Engineer: The target is a carrier domain-containing protein from Fibrisoma: MTNDFDMTDSMNAPVRRMLREMGVRQEALTNEADLTLDLGLDSLDRIDLLVQLEIRYGIRIVDQEWHRLHTIRQMEYYVAEQIGRKRCLTSSLVKADIETAA

The starting binder is a nanobody, numbered sequentially along its chain: QVQLVESGGGLVQAGDSLRLACAASGITLSNYSLGWFRQAPGKEREYIARINRRRGSTYYADSVKGRYTISRDNAKNTAYLQMNSLKPEDTANYYCAAIRGPFIPIKEEFMDYWGQGTQVTVSS

The two are predicted to dock like this:
Amino acid sequence: MTNDFDMTDSMNAPVRRMLREMGVRQEALTNEADLTLDLGLDSLDRIDLLVQLEIRYGIRIVDQEWHRLHTIRQMEYYVAEQIGRKRCLTSSLVKADIETAA
Amino acid sequence: QVQLVESGGGLVQAGDSLRLACAASGITLSNYSLGWFRQAPGKEREYIARINRRRGSTYYADSVKGRYTISRDNAKNTAYLQMNSLKPEDTANYYCAAIRGPFIPIKEEFMDYWGQGTQVTVSS
């Protein structure tokens, strides 16, 4: 995995990747871009984005926290945090299972 | 060859309504998100209205919100801008623009095609 420092600026960062797949032009995907004001996503589009991120990365996104995020930078940091939390939890569970099975 | 041709401009009085049309050839507008921009004398071109392809959601600049309505008729391959309650400040050259895809960014540099413009002059 590339380290999390590239997650906000990489074209393969989770939110940027999903927005490209939804059809947003890559050139419009800047850290400062507001999803509604700059990119033209409506509230249903933002929910679609949330759902696709949860499915693709196996994470949970809290609606209350999501609706307060407006820019790609904000959303990328939030999503990277959720991916990191899931990876840490998954690793701990696998470790515990191996130790008890011995 | 792709062309967007605006029509419907002219000289009107303050308070009048006017409908601009943007007829497309060489592309199928149903695959595009659409916008209207305007440029007043001595000013930079400004965004005024957008309609995305995905859900037909519309967005308006504050200066025209409530007075202008963007729409499209895919069967006629044409976009429209209904302008009501016109003011002298609305005097400008009006341009339609198209970008392929479900969304339309606010910045003009992302548009794939532009019309040549139609002049609207609103006298007091």

Analyst: All structures and effects here are computed, not measured by experiment.

Engineer: The binder's Pro102, in CDR3, rests against the target's Gly23. Would P102H give a stronger or weaker predicted binder?

Analyst: Weaker. Histidine leaves Gly23 and only grazes the target's Met22. Proline's compact, rigid ring probably suits this close approach to the backbone.

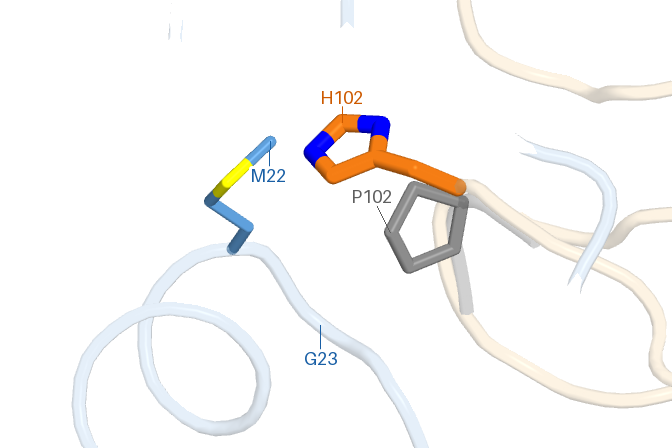
The P102H swap beside Met22 and Gly23, with the old side chain gray, the new one orange and target residues blue. Here and below, any dashes link polar atoms that lie close in one sampled model; the text follows the consensus of the predictions, so the two can differ.

Engineer: Pro105 in CDR3 lies against the target's Ala28. Which way, if any, would P105Y move predicted binding?

Analyst: It stays about level, so we keep proline. Tyrosine spreads over the target's Val24, Arg25, Ala28 and Leu39 and hydrogen-bonds to the Arg25 backbone, but broader contact brings no clear gain here.

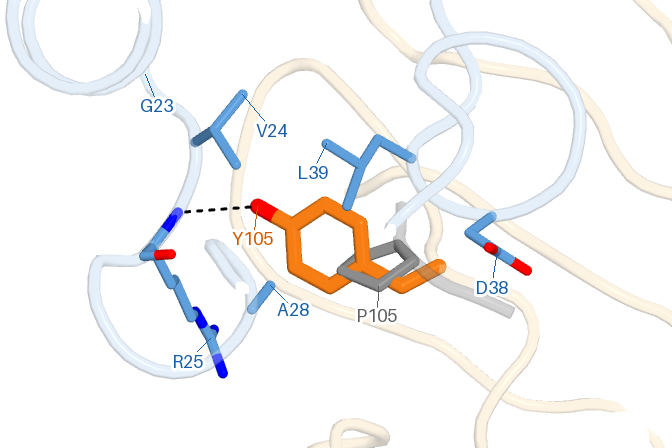
P105Y near the target's Val24, Arg25, Ala28 and Leu39.

Engineer: Phe103 in CDR3 nestles against the target's Met22, Val24, Leu41 and Asp45. Does the F103Y mutant lose affinity?

Analyst: No, predicted affinity is preserved, and the running best stands. The ring keeps its packing and the hydroxyl hydrogen-bonds to Asp45. The binder's Arg55 loses its salt bridge to the target's Asp48, which may offset that.

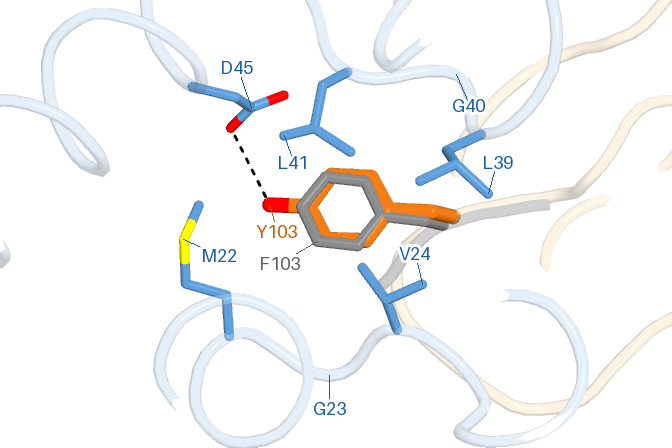
F103Y among the target's Met22, Val24, Leu41 and Asp45.

Engineer: Arg100 in CDR3 just brushes the target's Arg25. Should R100P bind worse than the running best?

Analyst: No, it is predicted to bind about the same, so arginine stays. Proline also only brushes Arg25. New hydrogen bonds from the binder's Tyr59 and Phe110 make little apparent difference.

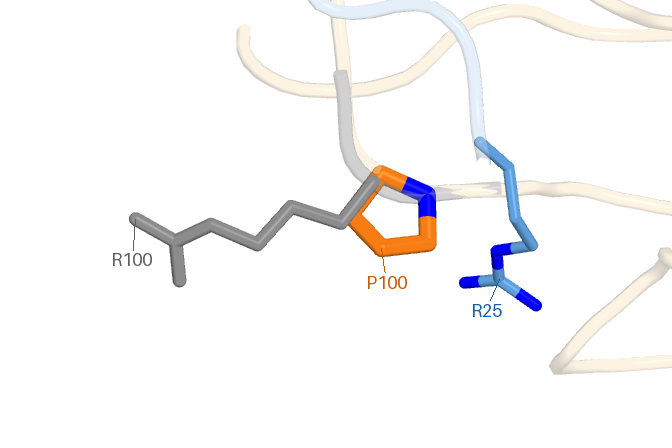
R100P next to the target's Arg25.

Engineer: Ser57 in CDR2 hydrogen-bonds to the target's Asp42, and Pro102 meets Gly23. Is a mutant with S57L and P102F stronger or weaker?

Analyst: Much weaker in the prediction, with no reliable binding arrangement. Leucine cannot supply serine's hydrogen bond, and phenylalanine may crowd Gly23, but the blame can't be divided.

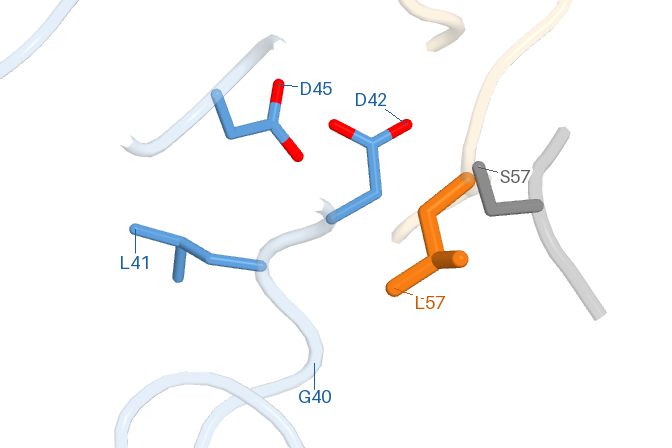
S57L near the target's Gly40, Leu41, Asp42 and Asp45.

Engineer: Ile104 in CDR3 scarcely reaches the target's Leu39 and Gly40. Where does I104F take predicted binding?

Analyst: Sharply upward, making it the running best. Phenylalanine hardly reaches them either, so its own contacts don't explain this. Elsewhere in the binder, Arg50 shifts its hydrogen bond from the target's Leu37 backbone to Gly40, Phe103 settles onto Gly40, Ser57 packs against Asp42, and Tyr59 lets go of Gly40. The ring may act by repositioning the loops.

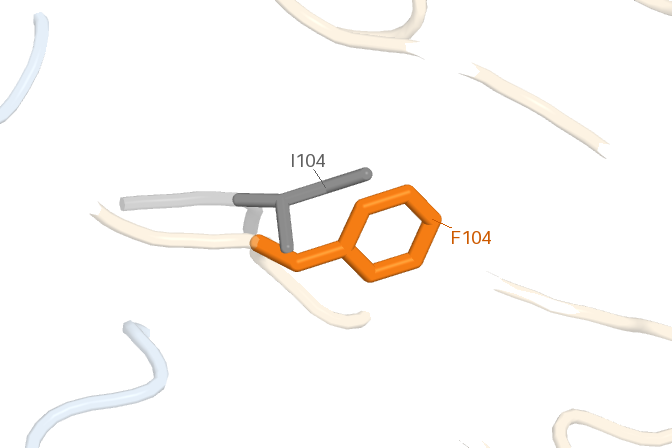
I104F, with no target residue close enough to be drawn.

Engineer: Phe110 in CDR3 leans on the target's Glu27 and Ala28. Does F110L cost affinity?

Analyst: No, it gains predicted affinity and joins I104F in the running best. Leucine leans on the same residues. A smaller nonpolar group may fit this helix more comfortably, though the contacts don't show why.

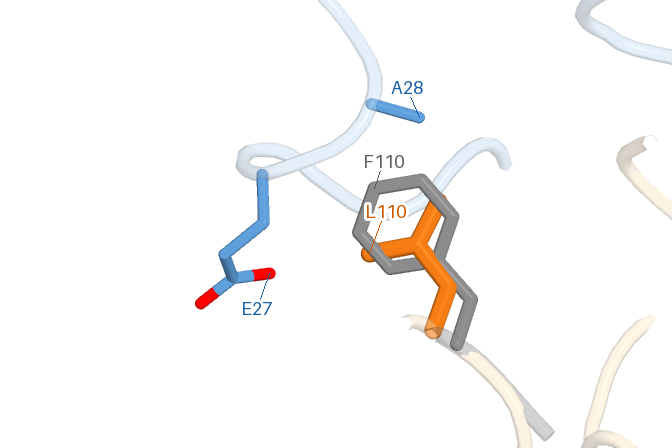
F110L against the target's Glu27 and Ala28.

Engineer: Asn52 in CDR2 hydrogen-bonds to the backbone of the target's Gly40. Should we expect N52L to bind worse than the running best?

Analyst: Yes, far worse, so it is dropped. Leucine touches Gly40 but cannot hydrogen-bond through its side chain, and the binder's Arg50 shifts its bonding from Gly40 to the target's Leu37 and Asp38. That stretch of backbone probably needs a polar partner.

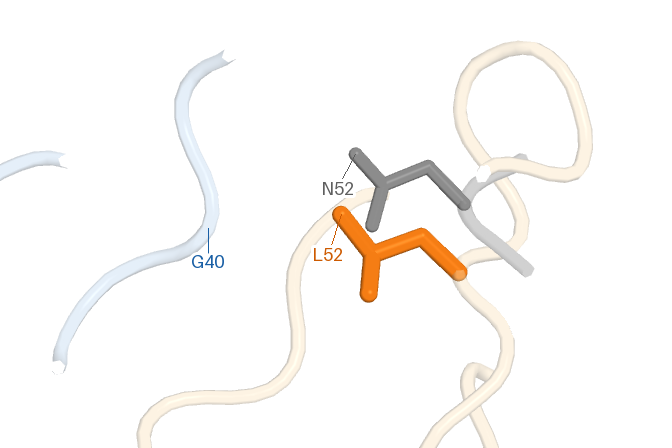
N52L beside the target's Gly40.

Engineer: Arg50 in CDR2 packs against the target's Gly40 and bonds to its backbone, while Phe104 skims Leu39 and Gly40. With R50Y and F104Y, is the binder stronger or weaker?

Analyst: It is predicted to be far weaker, and no dependable pose emerges. Tyrosine may lack arginine's flexible reach to backbone oxygens, but the added hydroxyl at 104 could also be responsible.

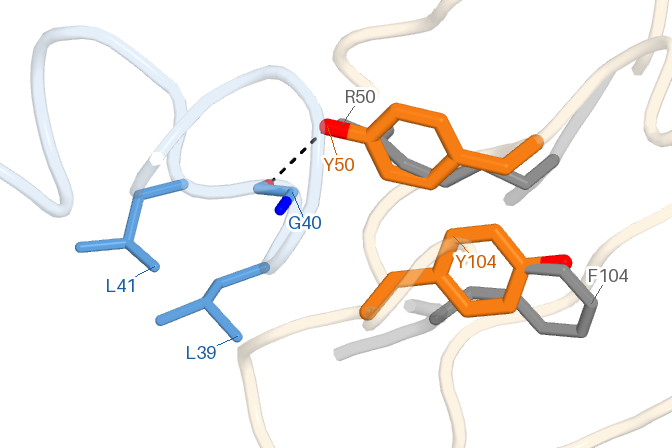
R50Y and F104Y near the target's Leu39, Gly40 and Leu41.

Engineer: Phe103 now covers the target's Met22, Val24, Gly40, Leu41 and Asp45. In which direction, if any, does F103R move binding?

Analyst: Steeply downward in the model. Arginine forms a salt bridge with Asp45 and a hydrogen bond to the Met22 backbone, but stops packing against Met22 and Val24. Those polar bonds apparently cannot replace a ring on this largely hydrophobic patch.

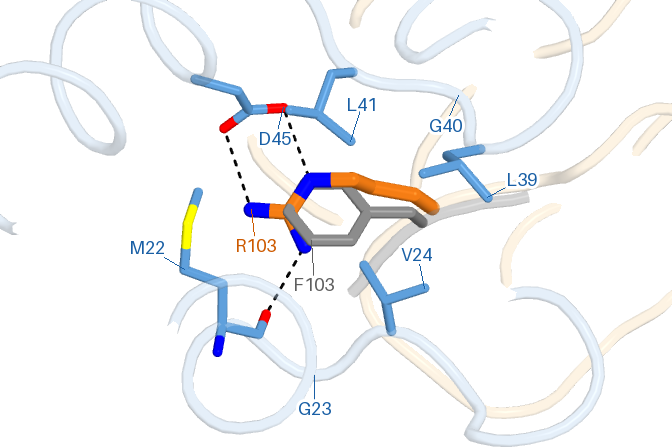
F103R among the target's Met22, Val24, Gly40, Leu41 and Asp45.

Engineer: With Phe103 on that same patch, does F103Y lose affinity in the current running best?

Analyst: No, computed affinity holds, and we retain phenylalanine. Tyrosine keeps all the packing and again bonds to the target's Asp45. This suggests the ring matters and the hydroxyl adds little.

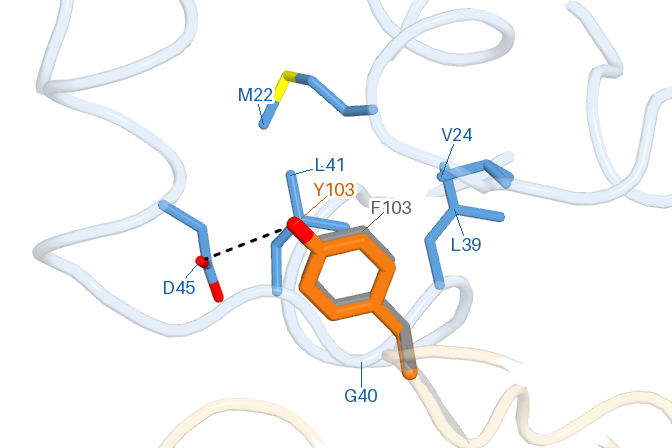
F103Y with the target's Met22, Val24, Gly40, Leu41 and Asp45.

Engineer: Pro102 sits on the target's Gly23, and Asp112 in CDR3 forms a salt bridge with the target's Arg25. Should P102L with D112G bind worse than the running best?

Analyst: Yes, much worse by prediction, without a trustworthy pose. Glycine removes the charge that pairs with Arg25, and both swaps could loosen the loop. Either might be the cause.

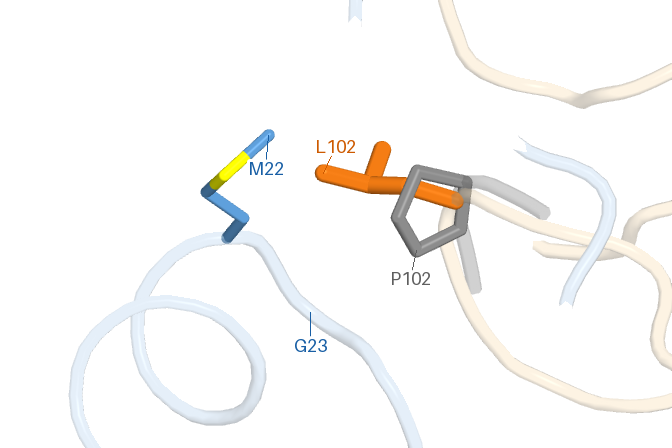
P102L beside the target's Met22 and Gly23.

Engineer: Lys107 in CDR3 lightly touches the target's Glu27 and Thr30, and Asp112 pairs with Arg25. Would K107G with D112Y be stronger or weaker?

Analyst: Far weaker, the model says, and its placement on the target is uncertain. Losing Asp112 again points to the salt bridge, though neither mutant isolates it, and glycine at 107 might destabilize the loop.

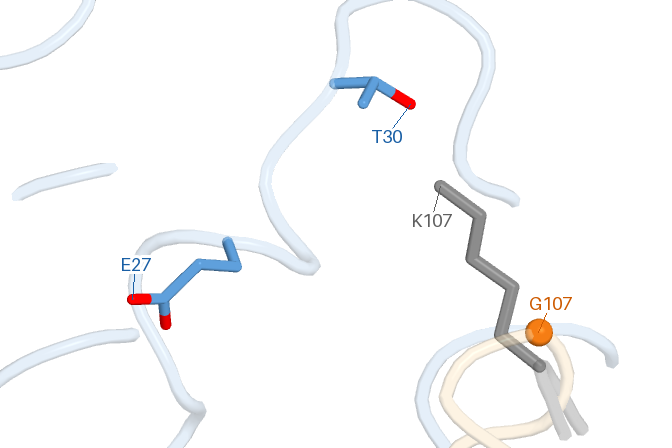
K107G near the target's Glu27 and Thr30.

Engineer: Tyr59 in CDR2 now has no lasting target contact, and Pro105 only grazes the target's Asp38 and Leu39. Which way do Y59Q and P105Y together move predicted binding?

Analyst: Upward, and both enter the running best. Gln59 packs against the target's Gly40 and bonds to its backbone. Tyr105 covers Val24, Arg25, Ala28 and Leu39 and bonds to the Arg25 backbone. The binder's Arg50 now bonds to the target's Thr36 and Leu37 instead of Gly40. Both positions seem better engaged, but P105Y alone was neutral in the starting design, so neither swap can take sole credit.

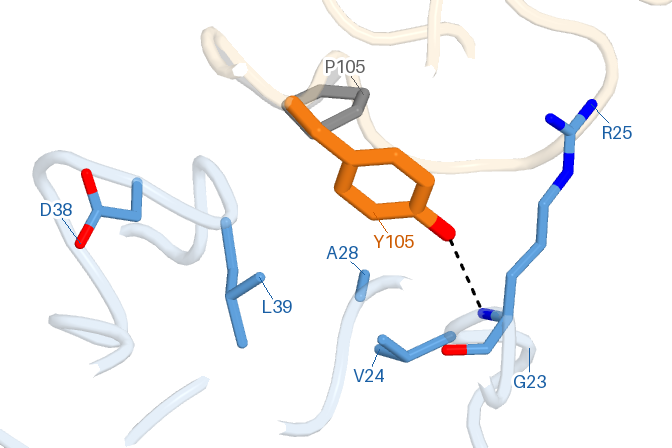
P105Y with the target's Val24, Arg25, Ala28, Asp38 and Leu39.

Engineer: Ile99 in CDR3 now hardly meets the target's Arg25, and Phe103 lies on Met22, Val24, Leu41 and Asp45. Does I99N with F103R lose affinity?

Analyst: Yes, a great deal of predicted affinity. Asn99 stays marginal, and Arg103 again trades packing on Met22 and Val24 for polar bonds. The binder's Arg54 and Arg55 also lose their salt bridges to the target's Asp48. F103R's earlier result makes it the likelier cause, though I99N may contribute.

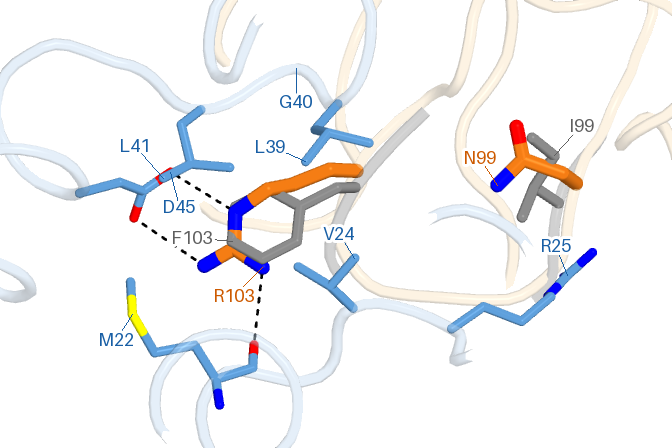
I99N and F103R near the target's Met22, Val24, Arg25, Leu41 and Asp45.

Engineer: Ser57 bonds to the target's Asp42, while Tyr105 covers Val24, Arg25, Ala28 and Leu39 and bonds to the Arg25 backbone. Should S57R with Y105W bind worse than the running best?

Analyst: Yes, it is expected to bind far worse. Arg57 gains a salt bridge to Asp42, and Trp105 keeps the packing but loses the hydrogen bond. The binder's Gln59 also releases Gly40, and Arg55 loses the target's Asp48. Either larger side chain might disturb the fit.

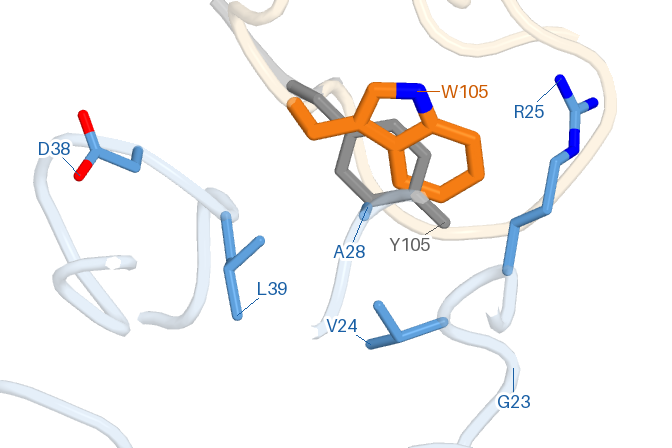
Y105W against the target's Val24, Arg25, Ala28 and Leu39.

Engineer: Which design comes out best overall?

Analyst: The one carrying Y59Q, I104F, P105Y and F110L. It has a confidently modelled interface and is predicted to bind far better than the start.

Its sequence is: QVQLVESGGGLVQAGDSLRLACAASGITLSNYSLGWFRQAPGKEREYIARINRRRGSTQYADSVKGRYTISRDNAKNTAYLQMNSLKPEDTANYYCAAIRGPFFYIKEELMDYWGQGTQVTVSS

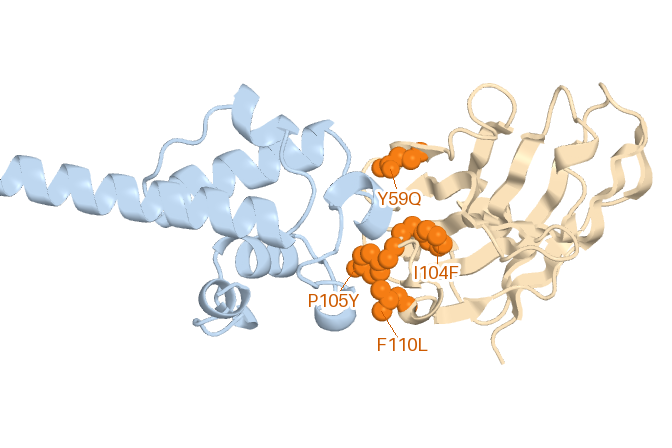
The final complex, with the target pale blue, the binder pale orange and the side chains that differ from the start as orange spheres.

Engineer: What does this target want from a binder?

Analyst: In CDR2, the predictions favor polar side chains. The binder's Arg50, Asn52 and Gln59 bond to the target's backbone at Thr36, Leu37 and Gly40. Small Ser57 meets the target's Asp42, while Arg54 and Arg55, never varied here, pair with the acidic cluster of Asp42, Asp45 and Asp48.

In CDR3, they favor proline at 102, phenylalanine or tyrosine at 103, phenylalanine at 104 despite its scant contact, and leucine at 110. Tyr105 is favored in company with Gln59. The binder's Ile106 holds the target's Asp38 backbone to backbone, and Asp112 supplies a negative charge for the target's Arg25.

They argue against leucine at 52, histidine at 102 and arginine at 103. Less certainly, since the evidence comes from paired swaps, they discourage enlarging Ser57 or replacing Arg50 or Asp112. A new salt bridge or hydrogen bond is no guarantee of better predicted binding, especially when it costs hydrophobic packing.